# Fitting a nanobody to an AsnC family regulator

The target was an AsnC family transcriptional regulator from Rhodobacterales, or possibly a single domain of it. The site combined a charged helix end and its adjoining loop with a neighboring strand and a second helix.

Target sequence: MSTCLFIQIRCKPGTTYKVAEDIARREIHSEMYSTSGDYDLLMKLYVPSDEDVGKYVNDNLLVVKGIERSLTTMTYKVF

Starting binder, a nanobody of 118 residues: QVQLVESGGGLVRPGGSLRLSCAASGSDLRPFVMGWYRQAPGKQRELVARISRRGYADYADSVKGRFTISRDNAKNAVYLQMNSLKPEDTAVYYCNAHDLTESAKSYWGQGTQVTVSS

The two are predicted to dock like this:
């Protein structure tokens, strides 16, 4: 069982592709896209159900340089 | 299904070194991101080192420069070289394998004790 998360990431100006490349090299996400609006990247990832979601994100994602802000959306049901 | 068995733990003096091994059976490790976690008494389990399928390694700040994770897909094994050990490194160390897909399969070993004391 797993928890599906969507995480929106706001990067320092001019760093979005460097941040995306770093995330991709670490193999954190299932899917990731560049986006318009207040955030620069949208990623989808799965957390094993026996893991603390907040700690997982902090340990694996928020160590990446160039992230200014993130917004994590947990999901509950797939339709 | 993957079975993971850690070995190499023990008692060592501060400044010493240990090498942990994680042997896998039942399935190939290639599709998994591998990690070493540790848990000291009364604390939450924390990520120590993580290695991607292609071999990119990342470390907790507290062990950076002292610990090295590696994987050998041909031997179906993952290793943690621990140098310059400190009393704060005392914990049970667990090997983990997980995939990135929606199944998010995650496998844990039983753990191996590392004790750093004079």
């Amino acid at each position: 069982m797993s928890t599906c998360l969507f995480i929106q990431i706001r990067c320092k100006p001019g760093t979005t592709y460097k941040v995306a490349e770093d995330i991709a090299r670490r193999e954190i996400h299932s899917e990731m896209y560049s986006t318009s609006g207040d955030y620069d990247l949208l990623m989808k990832l799965y957390v094993p159900s026996d893991e603390d979601v907040g700690k997982y994100v902090n340990d694996n994602l928020l160590v990446v340089k160039g992230i200014e802000r993130s917004l994590t959306t947990m999901t509950y049901k797939v339709f | 299904q993957v079975q993971l068995v850690e070995s190499g733990g023990g008692l060592v003096r501060p400044g010493g070194s240990l090498r942990l091994s994680c042997a896998a059976s039942g399935s190939d490790l290639r599709p998994f991101v591998m990690g070493w976690y540790r848990q000291a008494p009364g604390k939450q389990r924390e990520l120590v080192a993580r290695i991607s399928r292609r071999g990119y390694a990342d470390y907790a700040d507290s062990v950076k420069g002292r610990f090295t994770i590696s994987r050998d897909n041909a031997k179906n094994a993952v290793y943690l070289q621990m140098n310059s050990l400190k009393p704060e490194d005392t914990a049970v160390y667990y090997c983990n394998a997980h995939d990135l897909t929606e199944s998010a399969k995650s496998y844990w070993g039983q753990g191996t004790q590392v004790t750093v004391s004079s």

Every structure and binding outcome here was computed, not measured. Residues are numbered sequentially along each chain, without an antibody numbering scheme. Each mutant was built on the best design so far, the baseline, and compared with it. Mutations always belong to the binder, and target residues are marked as such, which matters because both chains had a Tyr56.

## The loops around target Glu27

The first mutant was p.Phe32Tyr + p.Arg54Lys + p.Leu100Val, touching all three binding loops, or CDRs. Phe32 in CDR1 had no consistent partner, Arg54 in CDR2 grazed target Glu27, and Leu100 in CDR3 rested against that same glutamate. Introduced into the baseline, the set produced no net change in predicted binding. Tyr32 found no partner, Lys54 settled against target Glu27, and Val100 shifted to target Ile28. Binder Ser52 gained a hydrogen bond while binder Arg50 and Trp108 lost some, so gains and losses may have canceled.

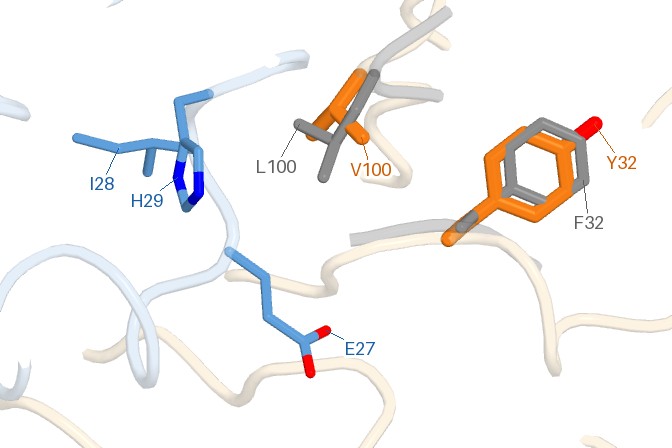
The p.Leu100Val and p.Phe32Tyr mutations, with old side chains in gray, new ones in orange, and target Glu27, Ile28 and His29 in blue. In every panel, a dashed line is a polar contact in that particular model; only those that persist from model to model count as bonds in the text.

Next, p.Arg54Lys alone replaced the arginine that skimmed target Glu27. Carrying it, the binder was essentially unchanged in modelled binding. Lysine kept both the positive charge and the marginal contact.

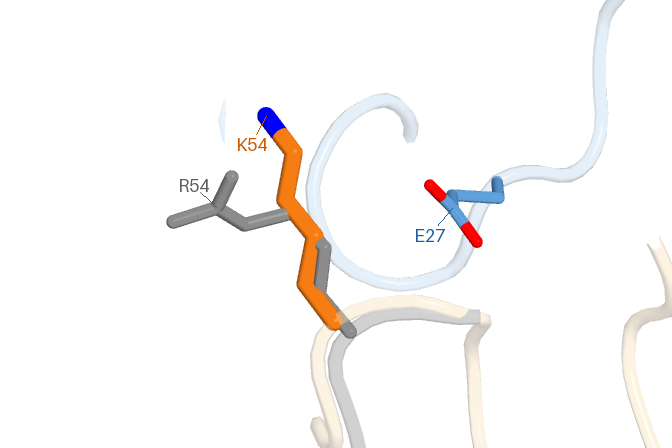
The p.Arg54Lys mutation beside target Glu27.

In CDR3, p.Thr101Val removed the hydroxyl from a residue that brushed target Tyr46. It made predicted binding no different. The similarly shaped valine stayed just as peripheral, and the hydrogen bond from the backbone of binder Glu102 to target Ser2 disappeared at no evident cost.

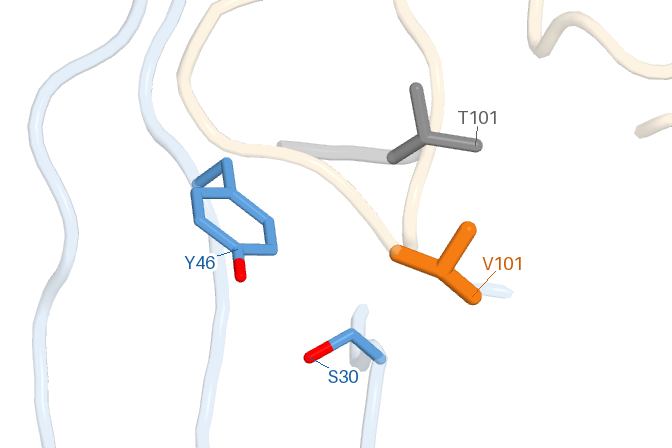
The p.Thr101Val mutation with target Ser30 and Tyr46.

The mutant p.Arg50Lys + p.Ser52Gly + p.Glu102Leu altered CDR2 and CDR3 together. Arg50 had hydrogen-bonded to target Asn60 and the backbone of target Arg26 and Glu27, Ser52 had lain against target Glu27, and Glu102 had engaged target Ser2 and Tyr46. This variant's computed engagement with the target likely faded. It could not be placed reliably, so its contacts were unknown. Lysine may have been unable to reproduce arginine's spread of hydrogen bonds, but no single mutation could be blamed.

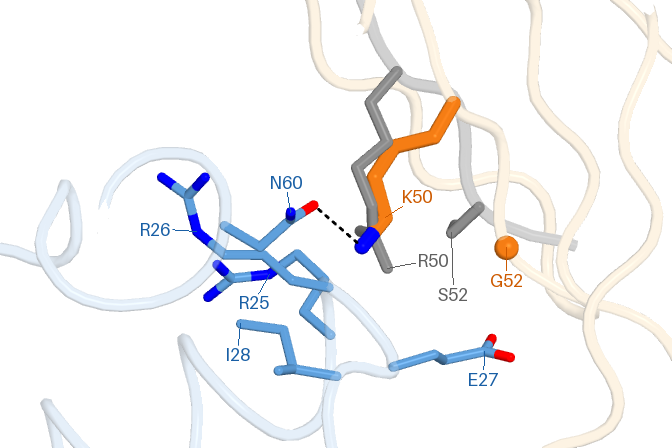
The p.Arg50Lys and p.Ser52Gly mutations among target Arg25, Arg26, Glu27, Ile28 and Asn60.

With p.Tyr56Phe, the binder ring lying across target Arg25 and Arg26 lost its hydroxyl. In the baseline, this produced no net change in predicted binding. Phenylalanine covered the same arginines, suggesting that the ring mattered more than the hydroxyl. Aromatic faces generally pair well with arginine's flat, positive tip.

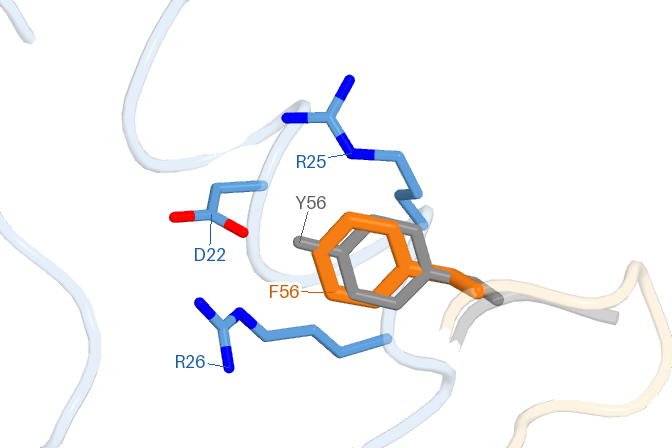
The p.Tyr56Phe mutation facing target Asp22, Arg25 and Arg26.

Then came p.Arg53Pro + p.Leu100Ile + p.Ala104Gly. Arg53 had held target Glu27 through a salt bridge and a backbone hydrogen bond, Leu100 had leaned on that glutamate, and Ala104 had lightly met target Ser2, Tyr46 and Pro48. With these mutations, the binder was impaired in modelled binding. No trustworthy arrangement emerged. Proline has neither a charge nor a backbone NH, a plausible cause that this combination did not isolate.

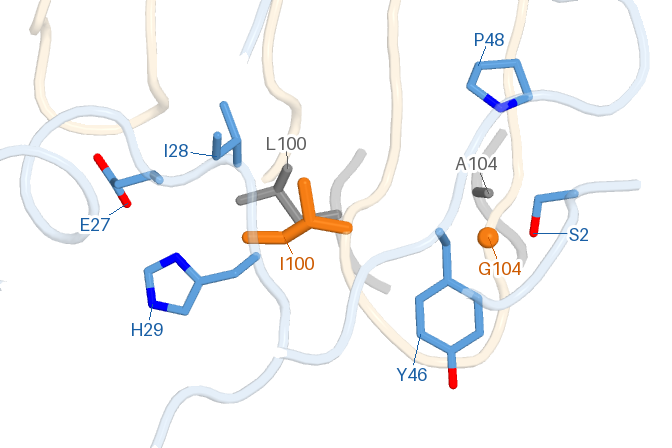
The p.Leu100Ile and p.Ala104Gly mutations with target Ser2, Glu27, Ile28, His29, Tyr46 and Pro48.

The set p.Arg53Asn + p.Tyr56Gln + p.Asp58Trp replaced, respectively, the salt bridge partner of target Glu27, the ring over target Arg25 and Arg26, and an aspartate paired with target Arg26. It made predicted binding weaker. The binder's position became uncertain, perhaps because so much of CDR2's charge and shape changed at once.

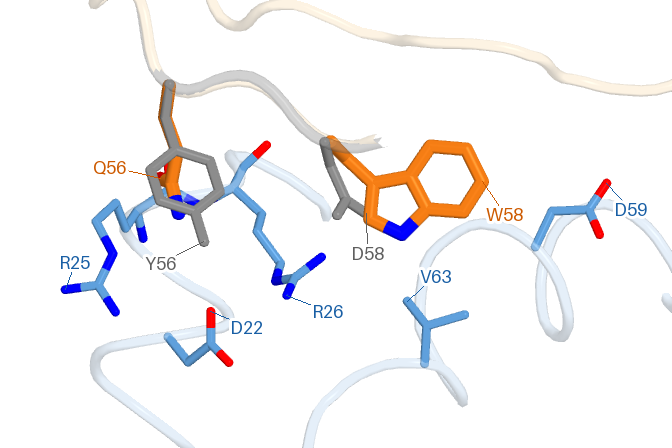
The p.Asp58Trp and p.Tyr56Gln mutations, overlaid on the earlier design's pose, with target Asp22, Arg25, Arg26, Asp59 and Val63.

In CDR1, p.Leu29Ile changed a residue with no lasting target contact. The variant's modelled engagement likely remained steady. Isoleucine also stayed out of the interface, although binder Ser52 picked up a hydrogen bond to the backbone of target Arg25.

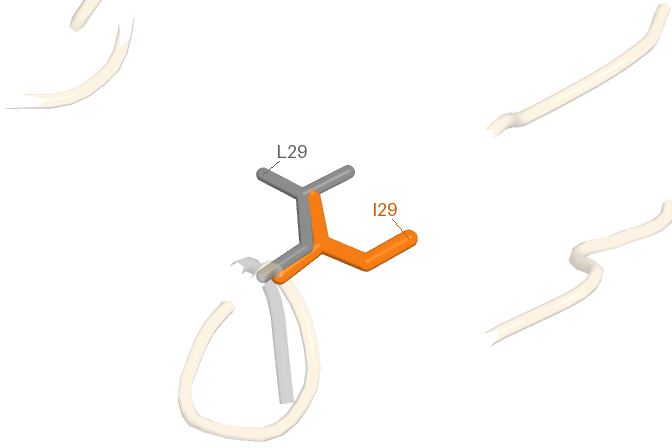
The p.Leu29Ile mutation, with no target residue near enough to draw.

The mutant p.Arg53Lys + p.Tyr56Glu + p.Ala104Gly revisited the arginine on target Glu27, the ring on the target arginines and the alanine near target Tyr46. Introduced into the baseline, it produced a loss in predicted binding. The model was too uncertain to assign contacts. Lysine preserved the charge, making the ring's removal a reasonable but unproven suspect.

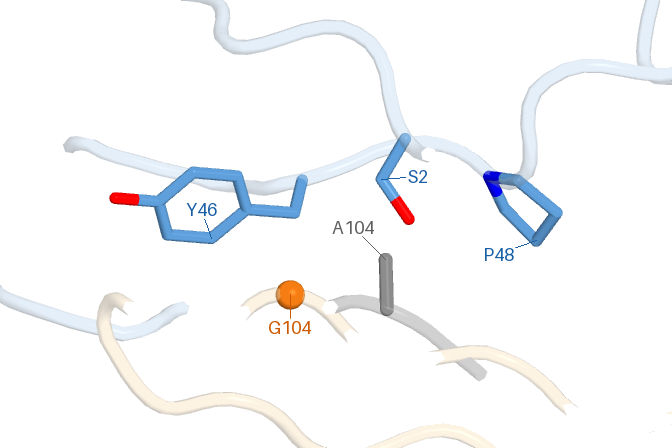
The p.Ala104Gly mutation near target Ser2, Tyr46 and Pro48.

## CDR2 and the helix end at target Arg25 and Arg26

Still on the starting design, p.Ser52Ala trimmed the hydroxyl from the serine against target Glu27. Carrying it, the binder was improved in predicted binding and became the baseline. Alanine kept the contact, and the backbone of binder Arg54 gained a hydrogen bond to target Glu27. A small nonpolar side chain may have let the loop sit more snugly.

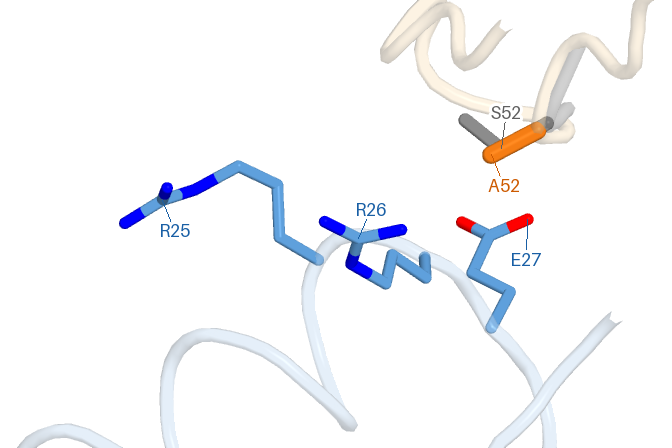
The p.Ser52Ala mutation beside target Arg25, Arg26 and Glu27.

Next, p.Ala52Gly + p.Tyr56Ser + p.Asp58Tyr changed that alanine on target Glu27, along with the ring and the aspartate that met target Arg26. The combination made computed binding far weaker. No dependable placement was found. Glycine and serine probably offered too little packing surface, though the added bulk at position 58 could also have contributed.

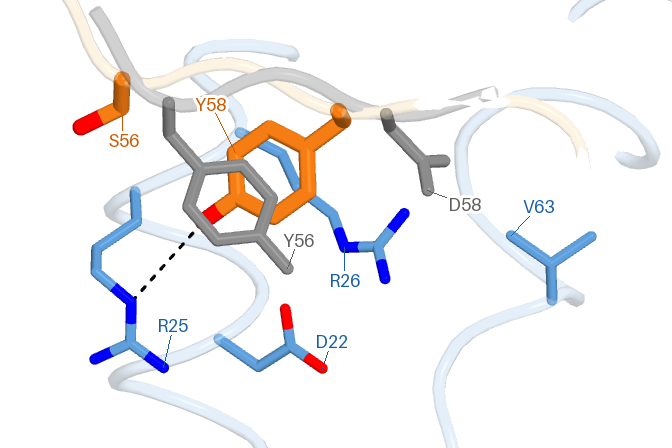
The p.Asp58Tyr and p.Tyr56Ser mutations with target Asp22, Arg25, Arg26 and Val63.

On its own, p.Tyr56Ala reduced the ring spanning target Arg25 and Arg26 to a methyl group. This variant's predicted engagement likely faded. Alanine reached target Arg25 but no longer Arg26, supporting the idea that this position needed a broad surface.

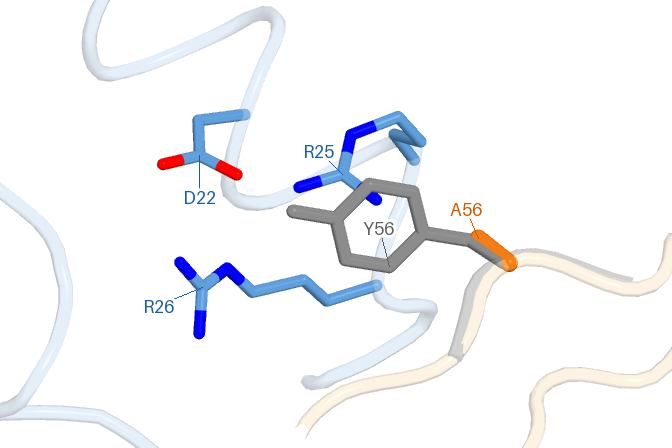
The p.Tyr56Ala mutation opposite target Asp22, Arg25 and Arg26.

The mutation p.Asp58Ser replaced the aspartate that formed a salt bridge with target Arg26. It produced a gain in predicted binding and was carried forward. Serine made only glancing contact with that arginine, so the contacts did not explain the gain. Possibly the salt bridge had never repaid the cost of stripping water from the aspartate.

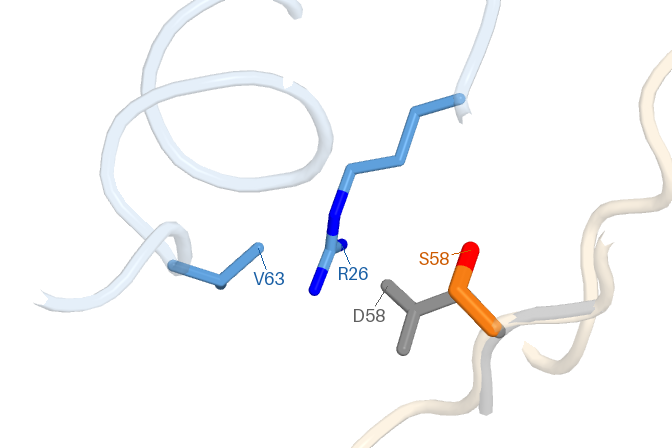
The p.Asp58Ser mutation with target Arg26 and Val63.

On this baseline, p.Leu29Ile was tried again, with the leucine still lacking a target partner. The binder was about unchanged in modelled binding. As before, isoleucine made no stable contact.

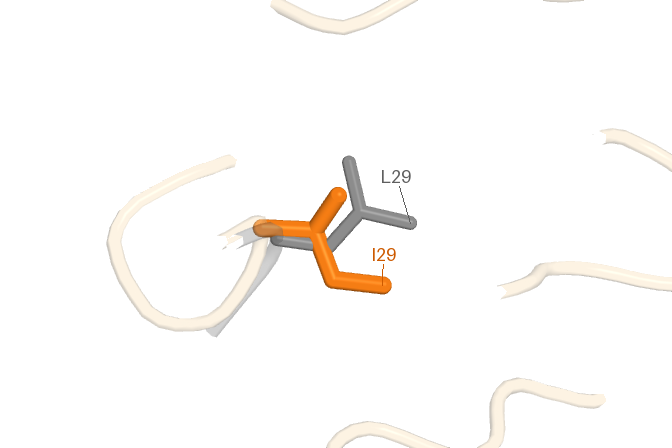
The p.Leu29Ile mutation, with no target residue in drawing range.

In p.Ser58Thr + p.Ser103Arg + p.Ser106Met, the first two serines had skimmed target Arg26 and Ser2, respectively, and the third had rested on target Pro48. The set made predicted binding weaker. Thr58 pressed against target Arg26, Arg103 stayed marginal, and Met106 spread across target Pro48, Glu51 and Tyr56, while binder Trp108 lost its hydrogen bond to target Asp50. The larger side chains added contacts but may have disturbed the overall fit.

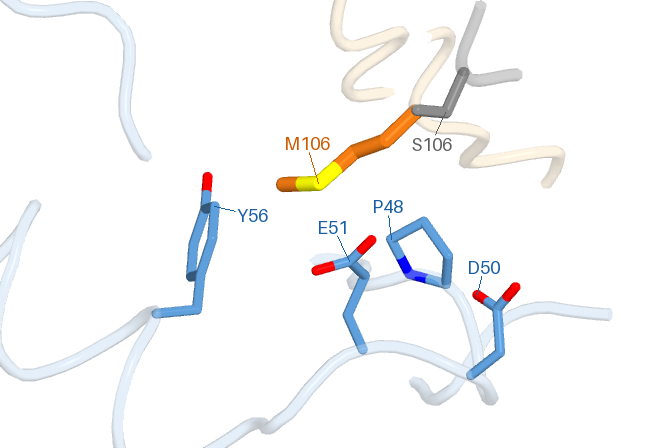
The p.Ser106Met mutation among target Pro48, Asp50, Glu51 and Tyr56.

With p.Ala52Asn, a larger polar residue replaced the alanine now lying against target Arg26 and Glu27. The variant's computed engagement likely faded sharply. Asparagine still met target Glu27 and hydrogen-bonded to the backbone of target Arg25, but the bond from binder Arg54's backbone to target Glu27 vanished. That bond had arrived with alanine, suggesting that extra bulk here unseated the loop.

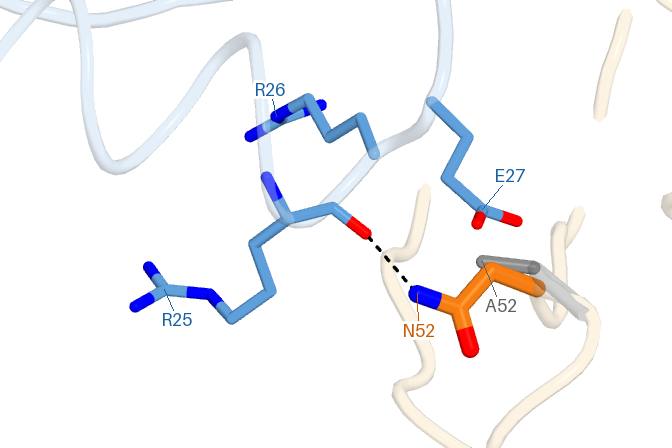
The p.Ala52Asn mutation beside target Arg25, Arg26 and Glu27.

## CDR3 and the aromatic residues on either side

The mutant p.His98Leu + p.Thr101Gly + p.Ser103Asp reworked CDR3. His98 had touched target Pro48 and hydrogen-bonded to target Tyr56, while Thr101 and Ser103 had brushed target Tyr46 and Ser2, respectively. Together the mutations produced a gain in predicted binding, and all joined the baseline.

Leu98 lay against target Tyr56, while Gly101 and Asp103 stayed at the fringe. Binder Leu100 moved to target Ile28, and binder Arg53 and Arg54 engaged target Glu27 more closely, as binder Arg50 released the target backbone. Nonpolar packing against the tyrosine may have helped, but the credit belonged to the whole set.

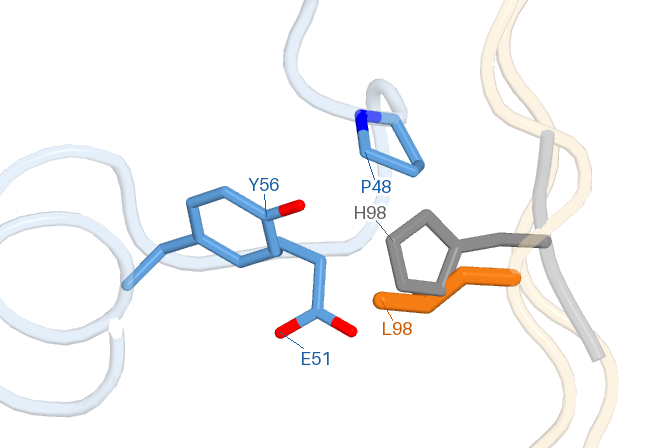
The p.His98Leu mutation with target Pro48, Glu51 and Tyr56.

Back in CDR2, p.Tyr56Glu put an acid in place of the binder ring covering target Arg25 and Arg26. Carrying it, the binder was greatly impaired in modelled binding. Glutamate touched both arginines without forming a salt bridge, and the recent contact shifts at binder Arg50, Arg53, Arg54 and Leu100 reversed. Opposite charge apparently could not replace an aromatic face, and nearby target Asp22 may have repelled it.

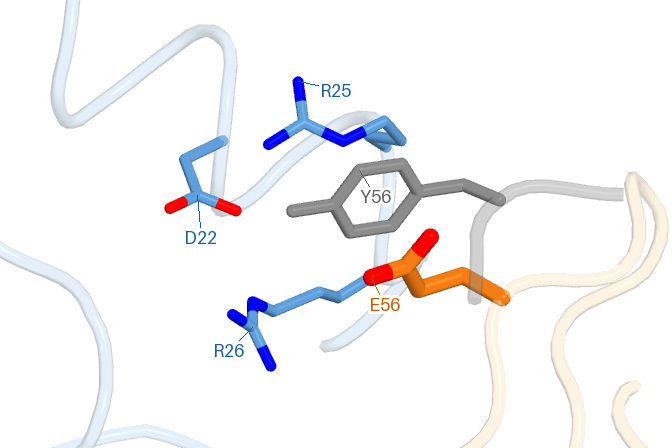
The p.Tyr56Glu mutation facing target Asp22, Arg25 and Arg26.

In p.Asp99Arg + p.Leu100Val + p.Lys105Arg, Asp99 had lacked a regular partner, Leu100 had rested on target Ile28, and Lys105 had grazed target Pro48. The combination made predicted binding stronger and was kept. Arg99 found no partner either, Val100 only skimmed target Glu27 and Ile28, and Arg105 remained peripheral. These contacts did not account for the gain, which might have reflected loop shape or added positive charge near the target's acidic residues.

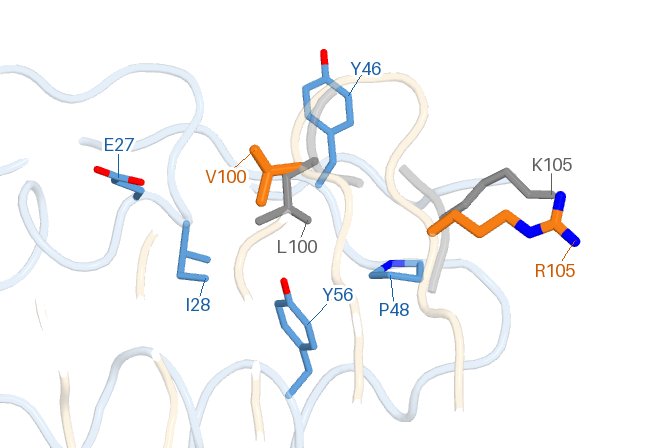
The p.Leu100Val and p.Lys105Arg mutations with target Glu27, Ile28, Tyr46, Pro48 and Tyr56.

## The whole interface

That mutant was the best overall, with a confidently modelled interface and far better predicted binding than the start. It carried p.Ser52Ala + p.Asp58Ser + p.His98Leu + p.Asp99Arg + p.Leu100Val + p.Thr101Gly + p.Ser103Asp + p.Lys105Arg.

Final sequence: QVQLVESGGGLVRPGGSLRLSCAASGSDLRPFVMGWYRQAPGKQRELVARIARRGYASYADSVKGRFTISRDNAKNAVYLQMNSLKPEDTAVYYCNALRVGEDARSYWGQGTQVTVSS

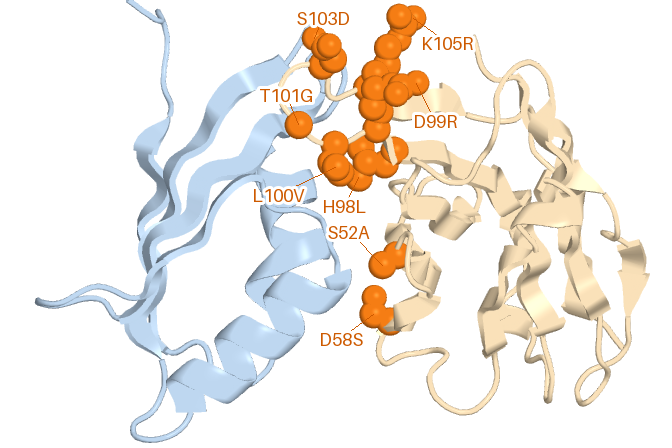
The final complex, with the target in pale blue, the binder in pale orange, and side chains that differ from the start as orange spheres.

The predictions favored a CDR2 fitted closely around target Glu27, with a small alanine at binder position 52 and arginines at 53 and 54 supplying salt bridges and backbone hydrogen bonds. Lysine was tolerated at 54 in the starting design. They also favored an aromatic ring at binder position 56 across target Arg25 and Arg26, and a small, neutral serine at 58, which ended up hydrogen-bonded to target Arg26.

In CDR3, the preferred design placed nonpolar Leu98 on target Pro48 and Tyr56, Glu102 along target Ser2 and Tyr46, and small Ala104 and Ser106 around target Pro48, although these positions were only varied in combinations. Binder Arg45, Leu47 and Arg50 completed the interface at target Lys55, Asp59 and Asn60.

The clearest things to avoid were a larger polar residue such as asparagine at binder position 52 and loss of the ring at 56, especially to an acid. More tentatively, the predictions disfavored combinations that replaced binder Arg50 or Arg53, put glycine at 52 or 104, or added bulk at 58 and 106.